Student: The target is an archaeal VapC9 PIN-like domain-containing protein: MDLIIDACGWTAAVDASVNLDHALLPLVGRPTWLVPEGVREELSAIDLQRRGLLLALLDQRATVVEAPEAGLHPDDHIVDLAVQRRAATLTVDRGLKGRLIQAGCPVIEVVDGHRLRRIDP

The starting nanobody is: QVQLQQSGGGLVQAGGSLRLSCAASGRTSSIKITGWFRQAPGKEREFVGGILLSFNFTTYADSVRGRFTISRDDAKATVYLQMNSLKPEDTAVYYCATASSVLSLDDEEDYDIWGQGTQVTVSS

Predicted structure:
């Protein structure tokens, strides 16, 4: 199953120091990691304060997916991509989670600051 | 509390190799990152390389990239710095450091606990 990366979900996983390879295996297997272009841009702004750590970790693992049109909001791109790919999404944003579940797509979230949980539609 | 014990170091000719060790004891499960820093006489301490343990992710200063490698032995709670192709400008006191929070790998202010330091001297 493919895994889509949201900026807040990635930051939460890094901060919690979650061993993603171990934690993801029972939830989605060994995913192909996808990051929407607009999410990577969002992370680059945050990453100035982190001295490049978030992007360095992400770029080793994920493929950037270009937005289908200029100006598309990253959350809209995430939902469209999740439906198109039948993918799970790593996020802690309650609004985006609700949109994804309503669209029939599973969500992976960081809980209690140190574990992953899968939420199915 | 975590304590760090460094070992390794010494005198080596240019082109040679050394391996430094940073052994942790105490609450070692709280360690999230380990970094290596060095300080040459009359210079400020500088980042050499670091590892984010849960991601098995390493990064290095440009001056050592391709020559130095960080590895680990989790059973011994030990992180190593393998230094190859050593140059006289690598001469410094080398420090390992750890932190229980993750902000960056290359900022010494983000590290909580520091080893005692070990001298590395590279002769020409």
């Amino acid at each position: 199953m493919d895994l889509i990366i949201d900026a807040c979900g990635w930051t939460a996983a890094v901060d919690a120091s979650v061993n993603l390879d171990h934690a993801l295996l029972p939830l989605v297997g060994r995913p192909t990691w996808l990051v929407p272009e607009g999410v990577r841009e969002e992370l680059s702004a945050i990453d100035l304060q982190r001295r490049g750590l978030l992007l360095a970790l992400l770029d080793q693992r994920a493929t950037v997916v270009e937005a289908p049109e200029a100006g598309l909001h990253p959350d809209d791109h995430i939902v469209d991509l999740a439906v198109q790919r039948r993918a799970a999404t790593l996020t802690v944003d309650r609004g985006l989670k609700g949109r994804l579940i309503q669209a029939g797509c599973p969500v992976i979230e960081v809980v209690d600051g140190h574990r992953l949980r899968r939420i199915d539609p | 509390q975590v304590q760090l014990q460094q070992s390794g170091g010494g005198l080596v000719q240019a082109g040679g190799s050394l391996r430094l060790s940073c052994a942790a004891s105490g609450r070692t499960s709280s360690i999230k990152i380990t970094g290596w820093f060095r300080q040459a006489p009359g210079k400020e301490r500088e980042f050499v390389g670091g590892i984010l343990l849960s991601f098995n992710f390493t990064t290095y200063a440009d001056s050592v990239r391709g020559r130095f490698t960080i590895s680990r032995d989790d059973a011994k709670a030990t992180v190593y710095l393998q230094m190859n192709s050593l140059k006289p400008e690598d001469t410094a006191v080398y420090y390992c450091a750890t932190a229980s929070s993750v902000l960056s790998l290359d900022d010494e202010e983000d590290y909580d606990i520091w080893g005692q330091g070990t001298q590395v001297t590279v002769s020409s």

Tutor: The structures and the effects on binding are all predictions, not measurements, and may be mistaken.

Student: Numbering each chain sequentially, the first candidate has the binder swaps L52R and L105M. These leucines rest against target L57 and L53, respectively. What happens?

Tutor: It comes out far behind the starting design, our reference, in the prediction. No reliable binding arrangement emerges. Putting charged arginine against a leucine may be costly, but its effect can't be separated from the methionine's.

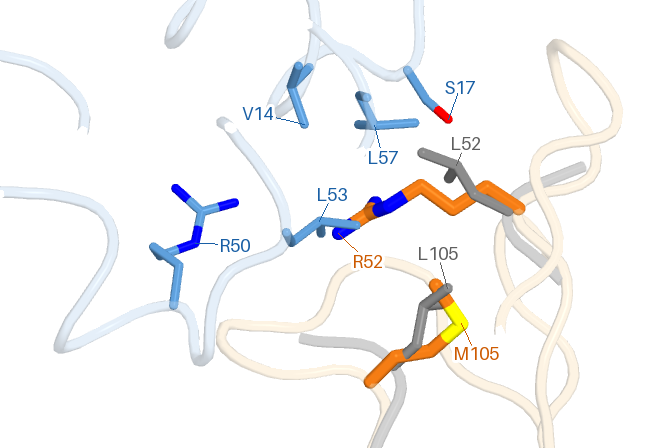
L52R and L105M overlaid on the reference pose near target L53 and L57, with old side chains gray, new ones orange and target residues blue. In every panel, a dashed line is a polar contact in that particular model; a bond that most other predictions lack is treated as absent in the text.

Student: What about F55L and F57L? Binder F55 contacts target W10, V14, S17, L20 and L57, while binder F57 lies along target L53, A56, L57 and Q60.

Tutor: That is a large predicted loss, and the binder's placement becomes uncertain. Leucine is still hydrophobic, so this mostly nonpolar, helical surface may need the size or flatness of at least one ring.

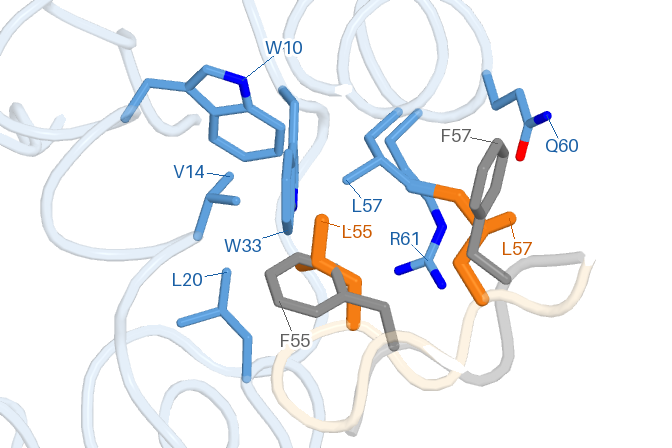
F55L and F57L with target W10, V14, L20, L57 and Q60.

Student: And S54Q, F57H and D106M? Besides the ring at 57, these replace a serine hydrogen-bonded to the backbone of target S17 and an aspartate salt-bridged to target R51.

Tutor: The candidate is far inferior by the score, with no dependable pose. Histidine is more polar than phenylalanine and may suit the target's leucines poorly, though any of the swaps could contribute.

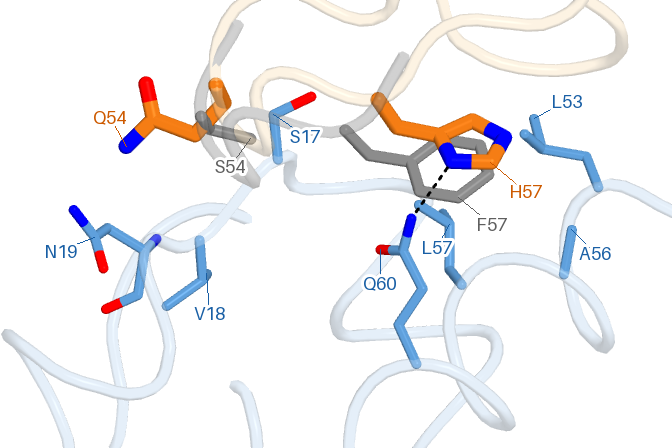
F57H and S54Q near target S17, L53, A56 and L57.

Student: Next come K32M, L52F and S54I. Binder K32 and S54 both touch target S17, and binder L52 touches target L57.

Tutor: The predicted effect is strongly negative. There is no trustworthy complex to inspect, so crowding by the larger side chains at 52 and 54 is only a guess.

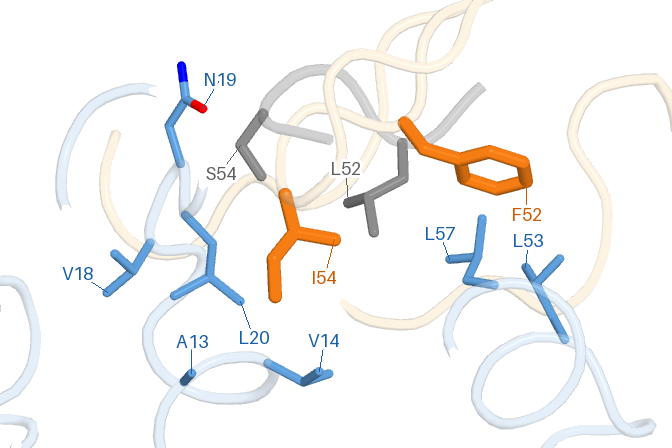
S54I and L52F beside target V14, V18, N19 and L57.

Student: How do L103G and D107Q fare? In CDR3, L103 only grazes target R50 and L53, and D107 lies against target R51.

Tutor: This candidate comes out ahead in the prediction and becomes the reference, so both swaps carry forward. The backbone of G103 hydrogen-bonds to target R50, and Q107 keeps the contact with target R51. Glycine may let the loop bend more comfortably while giving up little packing, although the glutamine could also matter.

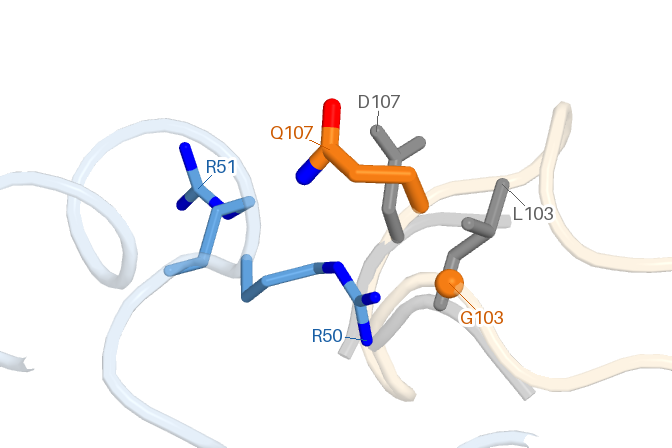
L103G and D107Q with target R50 and R51.

Student: Suppose we add T34M, L53P and S54A. Binder T34 and L53 make no lasting contact with the target, while S54 has its hydrogen bond to target S17.

Tutor: The result is superior by the score, and all three swaps join the reference. A54 loses the hydrogen bond but still touches target S17, which binder F55 now contacts again. That hardly explains the gain. Proline might steady CDR2, or methionine might improve packing within the nanobody.

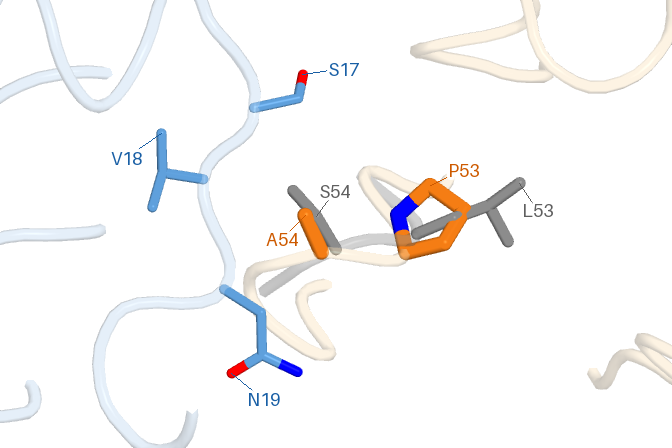
S54A and L53P near target S17, V18 and N19.

Student: What of F55W and F57E? The first ring sits among target W10, V14, S17, L20 and L57, the second on target L53, A56 and L57.

Tutor: Together they are predicted to be very harmful, and the binder finds no convincing position. Tryptophan may be too bulky for its site, and glutamate would bring a charge onto nonpolar side chains.

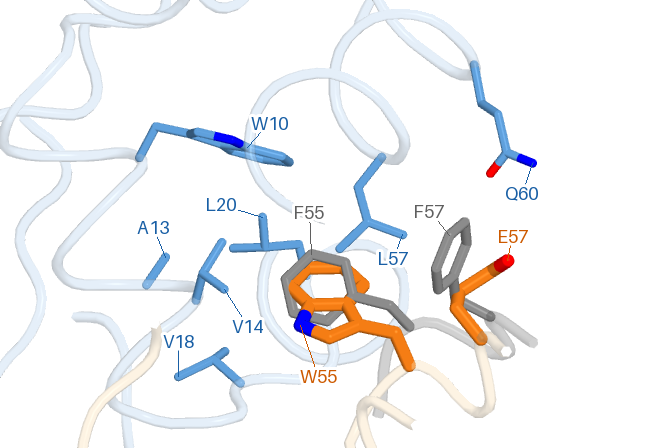
F55W and F57E among target W10, V14, L20, L57 and Q60.

Student: Then F55Y with G103S? Binder F55 occupies that same patch, and in the current reference G103 only brushes target R50 and L53.

Tutor: The pair falls far behind in the prediction. Y55 hydrogen-bonds to the backbone of target A13 and V18 but loses target W10 and L20. S103 makes only faint contact, and binder K32 loses its contacts with target D15 and S17. The new hydrogen bonds may not repay the lost hydrophobic packing, and losing glycine may hurt too.

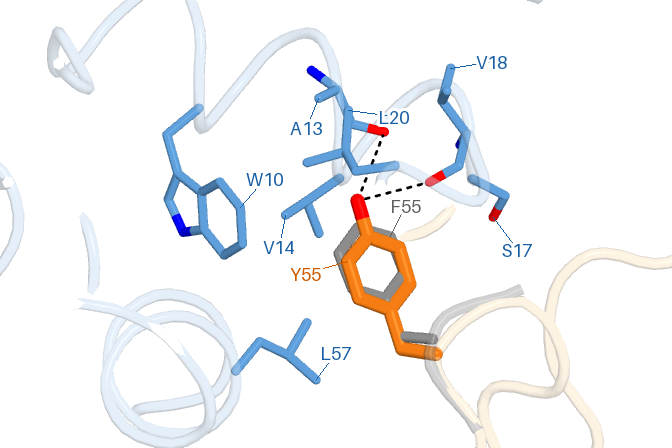
F55Y with target W10, A13, V14, V18 and L20.

Student: Consider F57V, G103Y and Q107S. Binder F57 covers target L53, A56 and L57, G103 is near target R50, and Q107 meets target R51.

Tutor: The predicted loss is large, and the pose is too uncertain to read. Valine probably covers less of the helix than a ring does, and tyrosine may not fit where glycine sits.

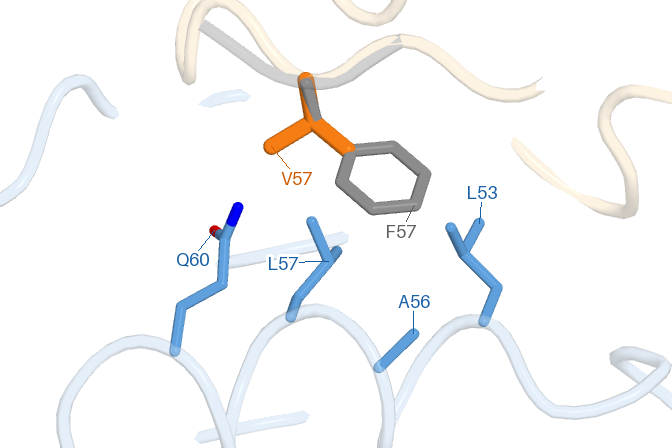
F57V superimposed on the reference pose by target L53, A56, L57 and Q60.

Student: How about F55L, F57T and S104T? Both rings leave their hydrophobic sites, along with a serine that touches target R50 and R51.

Tutor: By the score, this is greatly inferior. No clear docking arrangement appears. Removing both rings is the likely cause, as with the earlier double leucine swap, so S104T itself can't be judged.

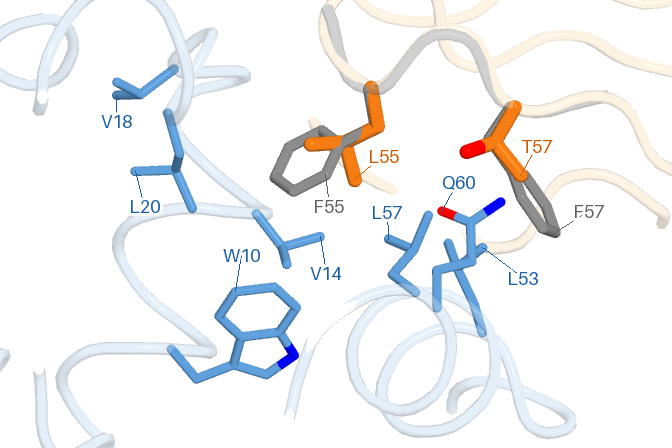
F55L and F57T placed on the reference pose with target W10, V14, L20, L53 and L57.

Student: And A54G, Q107G and Y111F? Binder A54 touches target S17, Q107 touches target R51, and Y111 has no persistent target contact.

Tutor: Their predicted effect is sharply negative. G54 only skims target S17 through L20, and neither G107 nor F111 holds a contact. Binder K32 also loses its hydrogen bond to target D15, and binder F57 comes off target L53. The added glycines may loosen the loops, though an internal role for Y111 is possible.

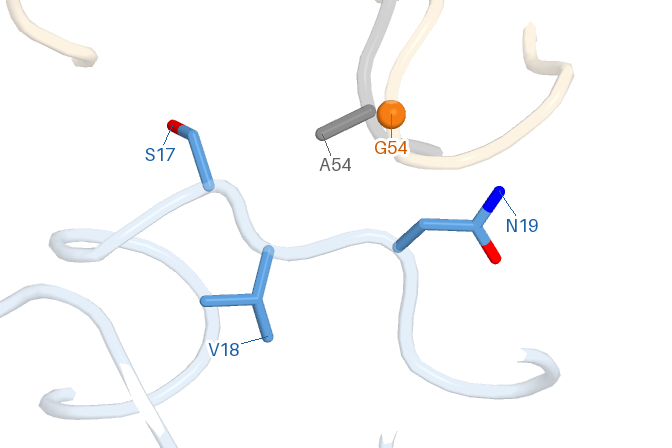
A54G beside target S17, V18 and N19.

Student: What do D106S and Q107S do? Both old side chains lie against target R51, and the aspartate forms the salt bridge.

Tutor: They are predicted to be harmless, with no real gain, so the reference stays. The serines scarcely reach target R51, while binder V102 picks up contact with target V14. Either the salt bridge is worth little, as is common near water, or the new contact compensates.

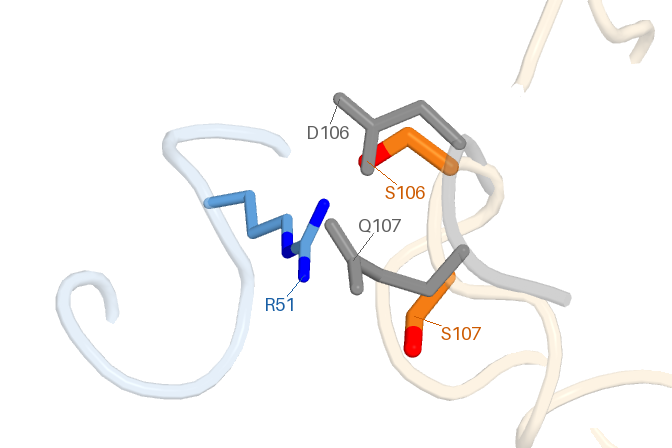
D106S and Q107S next to target R51.

Student: Take K32S and F55N. Binder K32 hydrogen-bonds to the backbone of target D15 and touches target A16 and S17, while F55 fills the patch around target W10 and V14.

Tutor: The prediction puts this far behind, without a credible pose. Small, polar asparagine is probably a poor substitute for the ring, and serine may be too short to replace the lysine's contacts.

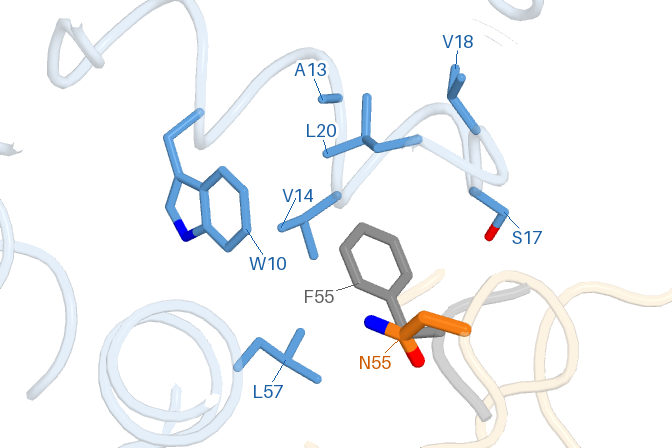
F55N overlaid on the reference pose among target W10, V14, S17, L20 and L57.

Student: What about P53L, F55Y and G103L? Binder P53 has no regular target contact, F55 is in its hydrophobic patch, and G103 lightly touches target R50 and L53.

Tutor: This brings a heavy predicted loss. Binder L53 still holds no contact, and L103 leans on target R50. Y55 again bonds to the backbone of target A13 and V18, keeping only target V14 and L57 as packing partners. Both tyrosine candidates lose target W10 and L20, suggesting that the hydroxyl shifts the ring, but both also replace G103.

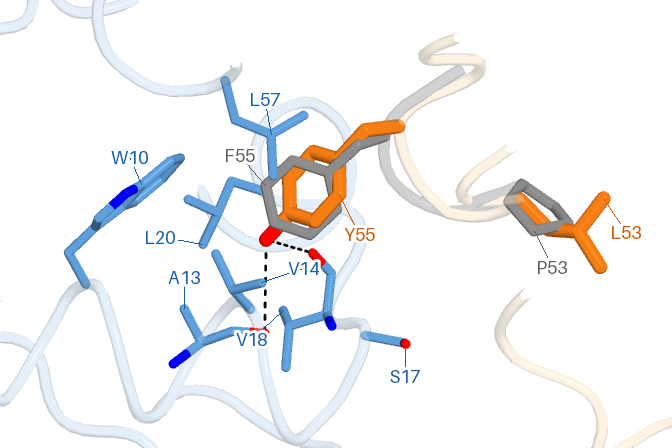
F55Y and P53L with target W10, A13, V14, V18 and L57.

Student: Suppose A54S accompanies D106S and Q107S. The alanine touches target S17, and the other two residues engage target R51.

Tutor: It is about level with the reference by the score and isn't kept. S54 restores the hydrogen bond to target S17, the other serines hardly touch target R51, and binder V102 meets target V14. Since the double serine candidate is also level, A54S appears neutral. The earlier gain that included S54A may therefore owe more to T34M or L53P.

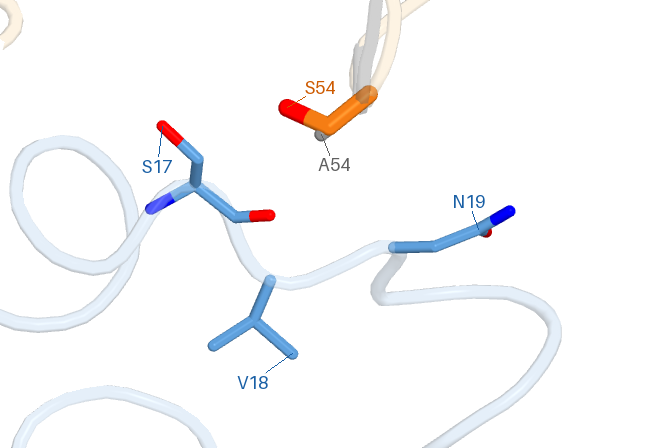
A54S near target S17, V18 and N19.

Student: And A54S with D106R? That changes the alanine against target S17 and reverses the charge paired with target R51.

Tutor: The predicted effect is roughly neutral, leaving the reference unchanged. S54 bonds to target S17, and R106 makes only glancing contact with target R51. Binder V102 gains target V14, while binder F55 loses target S17. Tolerance of a reversed charge again suggests that the salt bridge is dispensable.

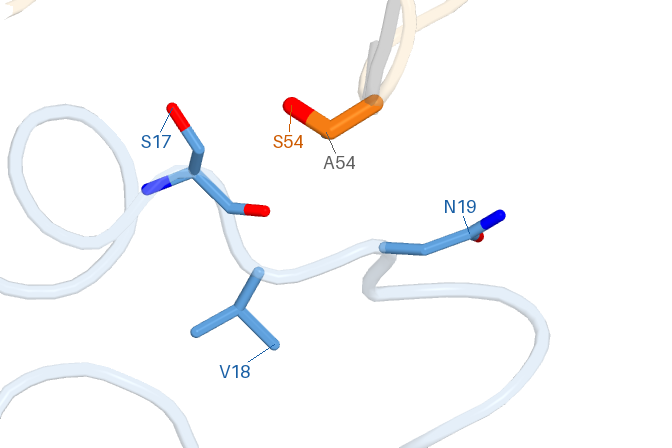
A54S alongside target S17, V18 and N19.

Student: What happens with G103L, D106S and Q107S? The glycine grazes target R50 and L53, and the other two contact target R51.

Tutor: The combination is predicted to be very harmful. Yet the backbone of L103 hydrogen-bonds to target R50, and S107 bonds to target R51, which S106 just brushes, so the contacts don't explain it. Because the two serines alone are neutral, the loss points to G103L. The loop may need a backbone shape that glycine adopts more easily.

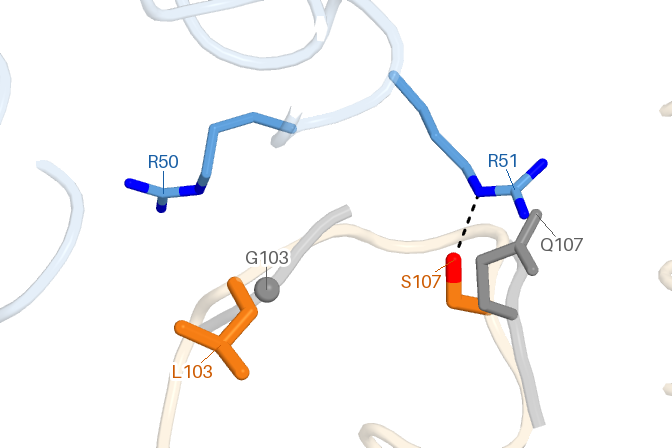
G103L and Q107S with target R50 and R51.

Student: Which design is best overall?

Tutor: The reference carrying T34M, L53P, S54A, L103G and D107Q. It comes out far ahead of the start in the prediction, and its interface is modelled with confidence.

Its sequence is: QVQLQQSGGGLVQAGGSLRLSCAASGRTSSIKIMGWFRQAPGKEREFVGGILPAFNFTTYADSVRGRFTISRDDAKATVYLQMNSLKPEDTAVYYCATASSVGSLDQEEDYDIWGQGTQVTVSS

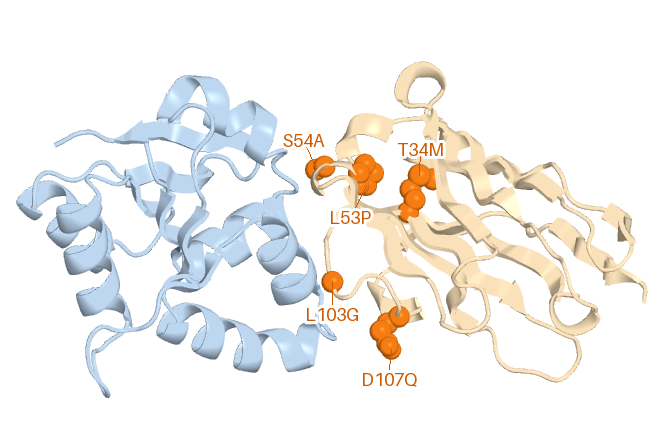
The whole final complex, with the target pale blue, the binder pale orange and side chains that differ from the start as orange spheres.

Student: So what does this target want from a binder?

Tutor: The predictions favor phenylalanines at binder 55 and 57, the first against target W10, V14, L20 and L57, the second along target L53, A56 and L57. Every candidate replacing either falls far behind, although none changes just one residue. They also favor glycine at binder 103, where the evidence against leucine is clearest, and retaining M34 and P53, which may shape the binder from within.

Binder L52 against target L57 and binder K32 along target D15 to S17 seem worth keeping, on less direct evidence. At binder 54, beside target S17, a small alanine or serine serves about equally well, while glycine and larger residues appear only in losing candidates. Binder 106 and 107, facing target R51, tolerate serines and need no salt bridge. Above all, the predictions favor preserving the aromatic packing, and they argue against trading it for smaller side chains, charges or extra hydrogen bonds.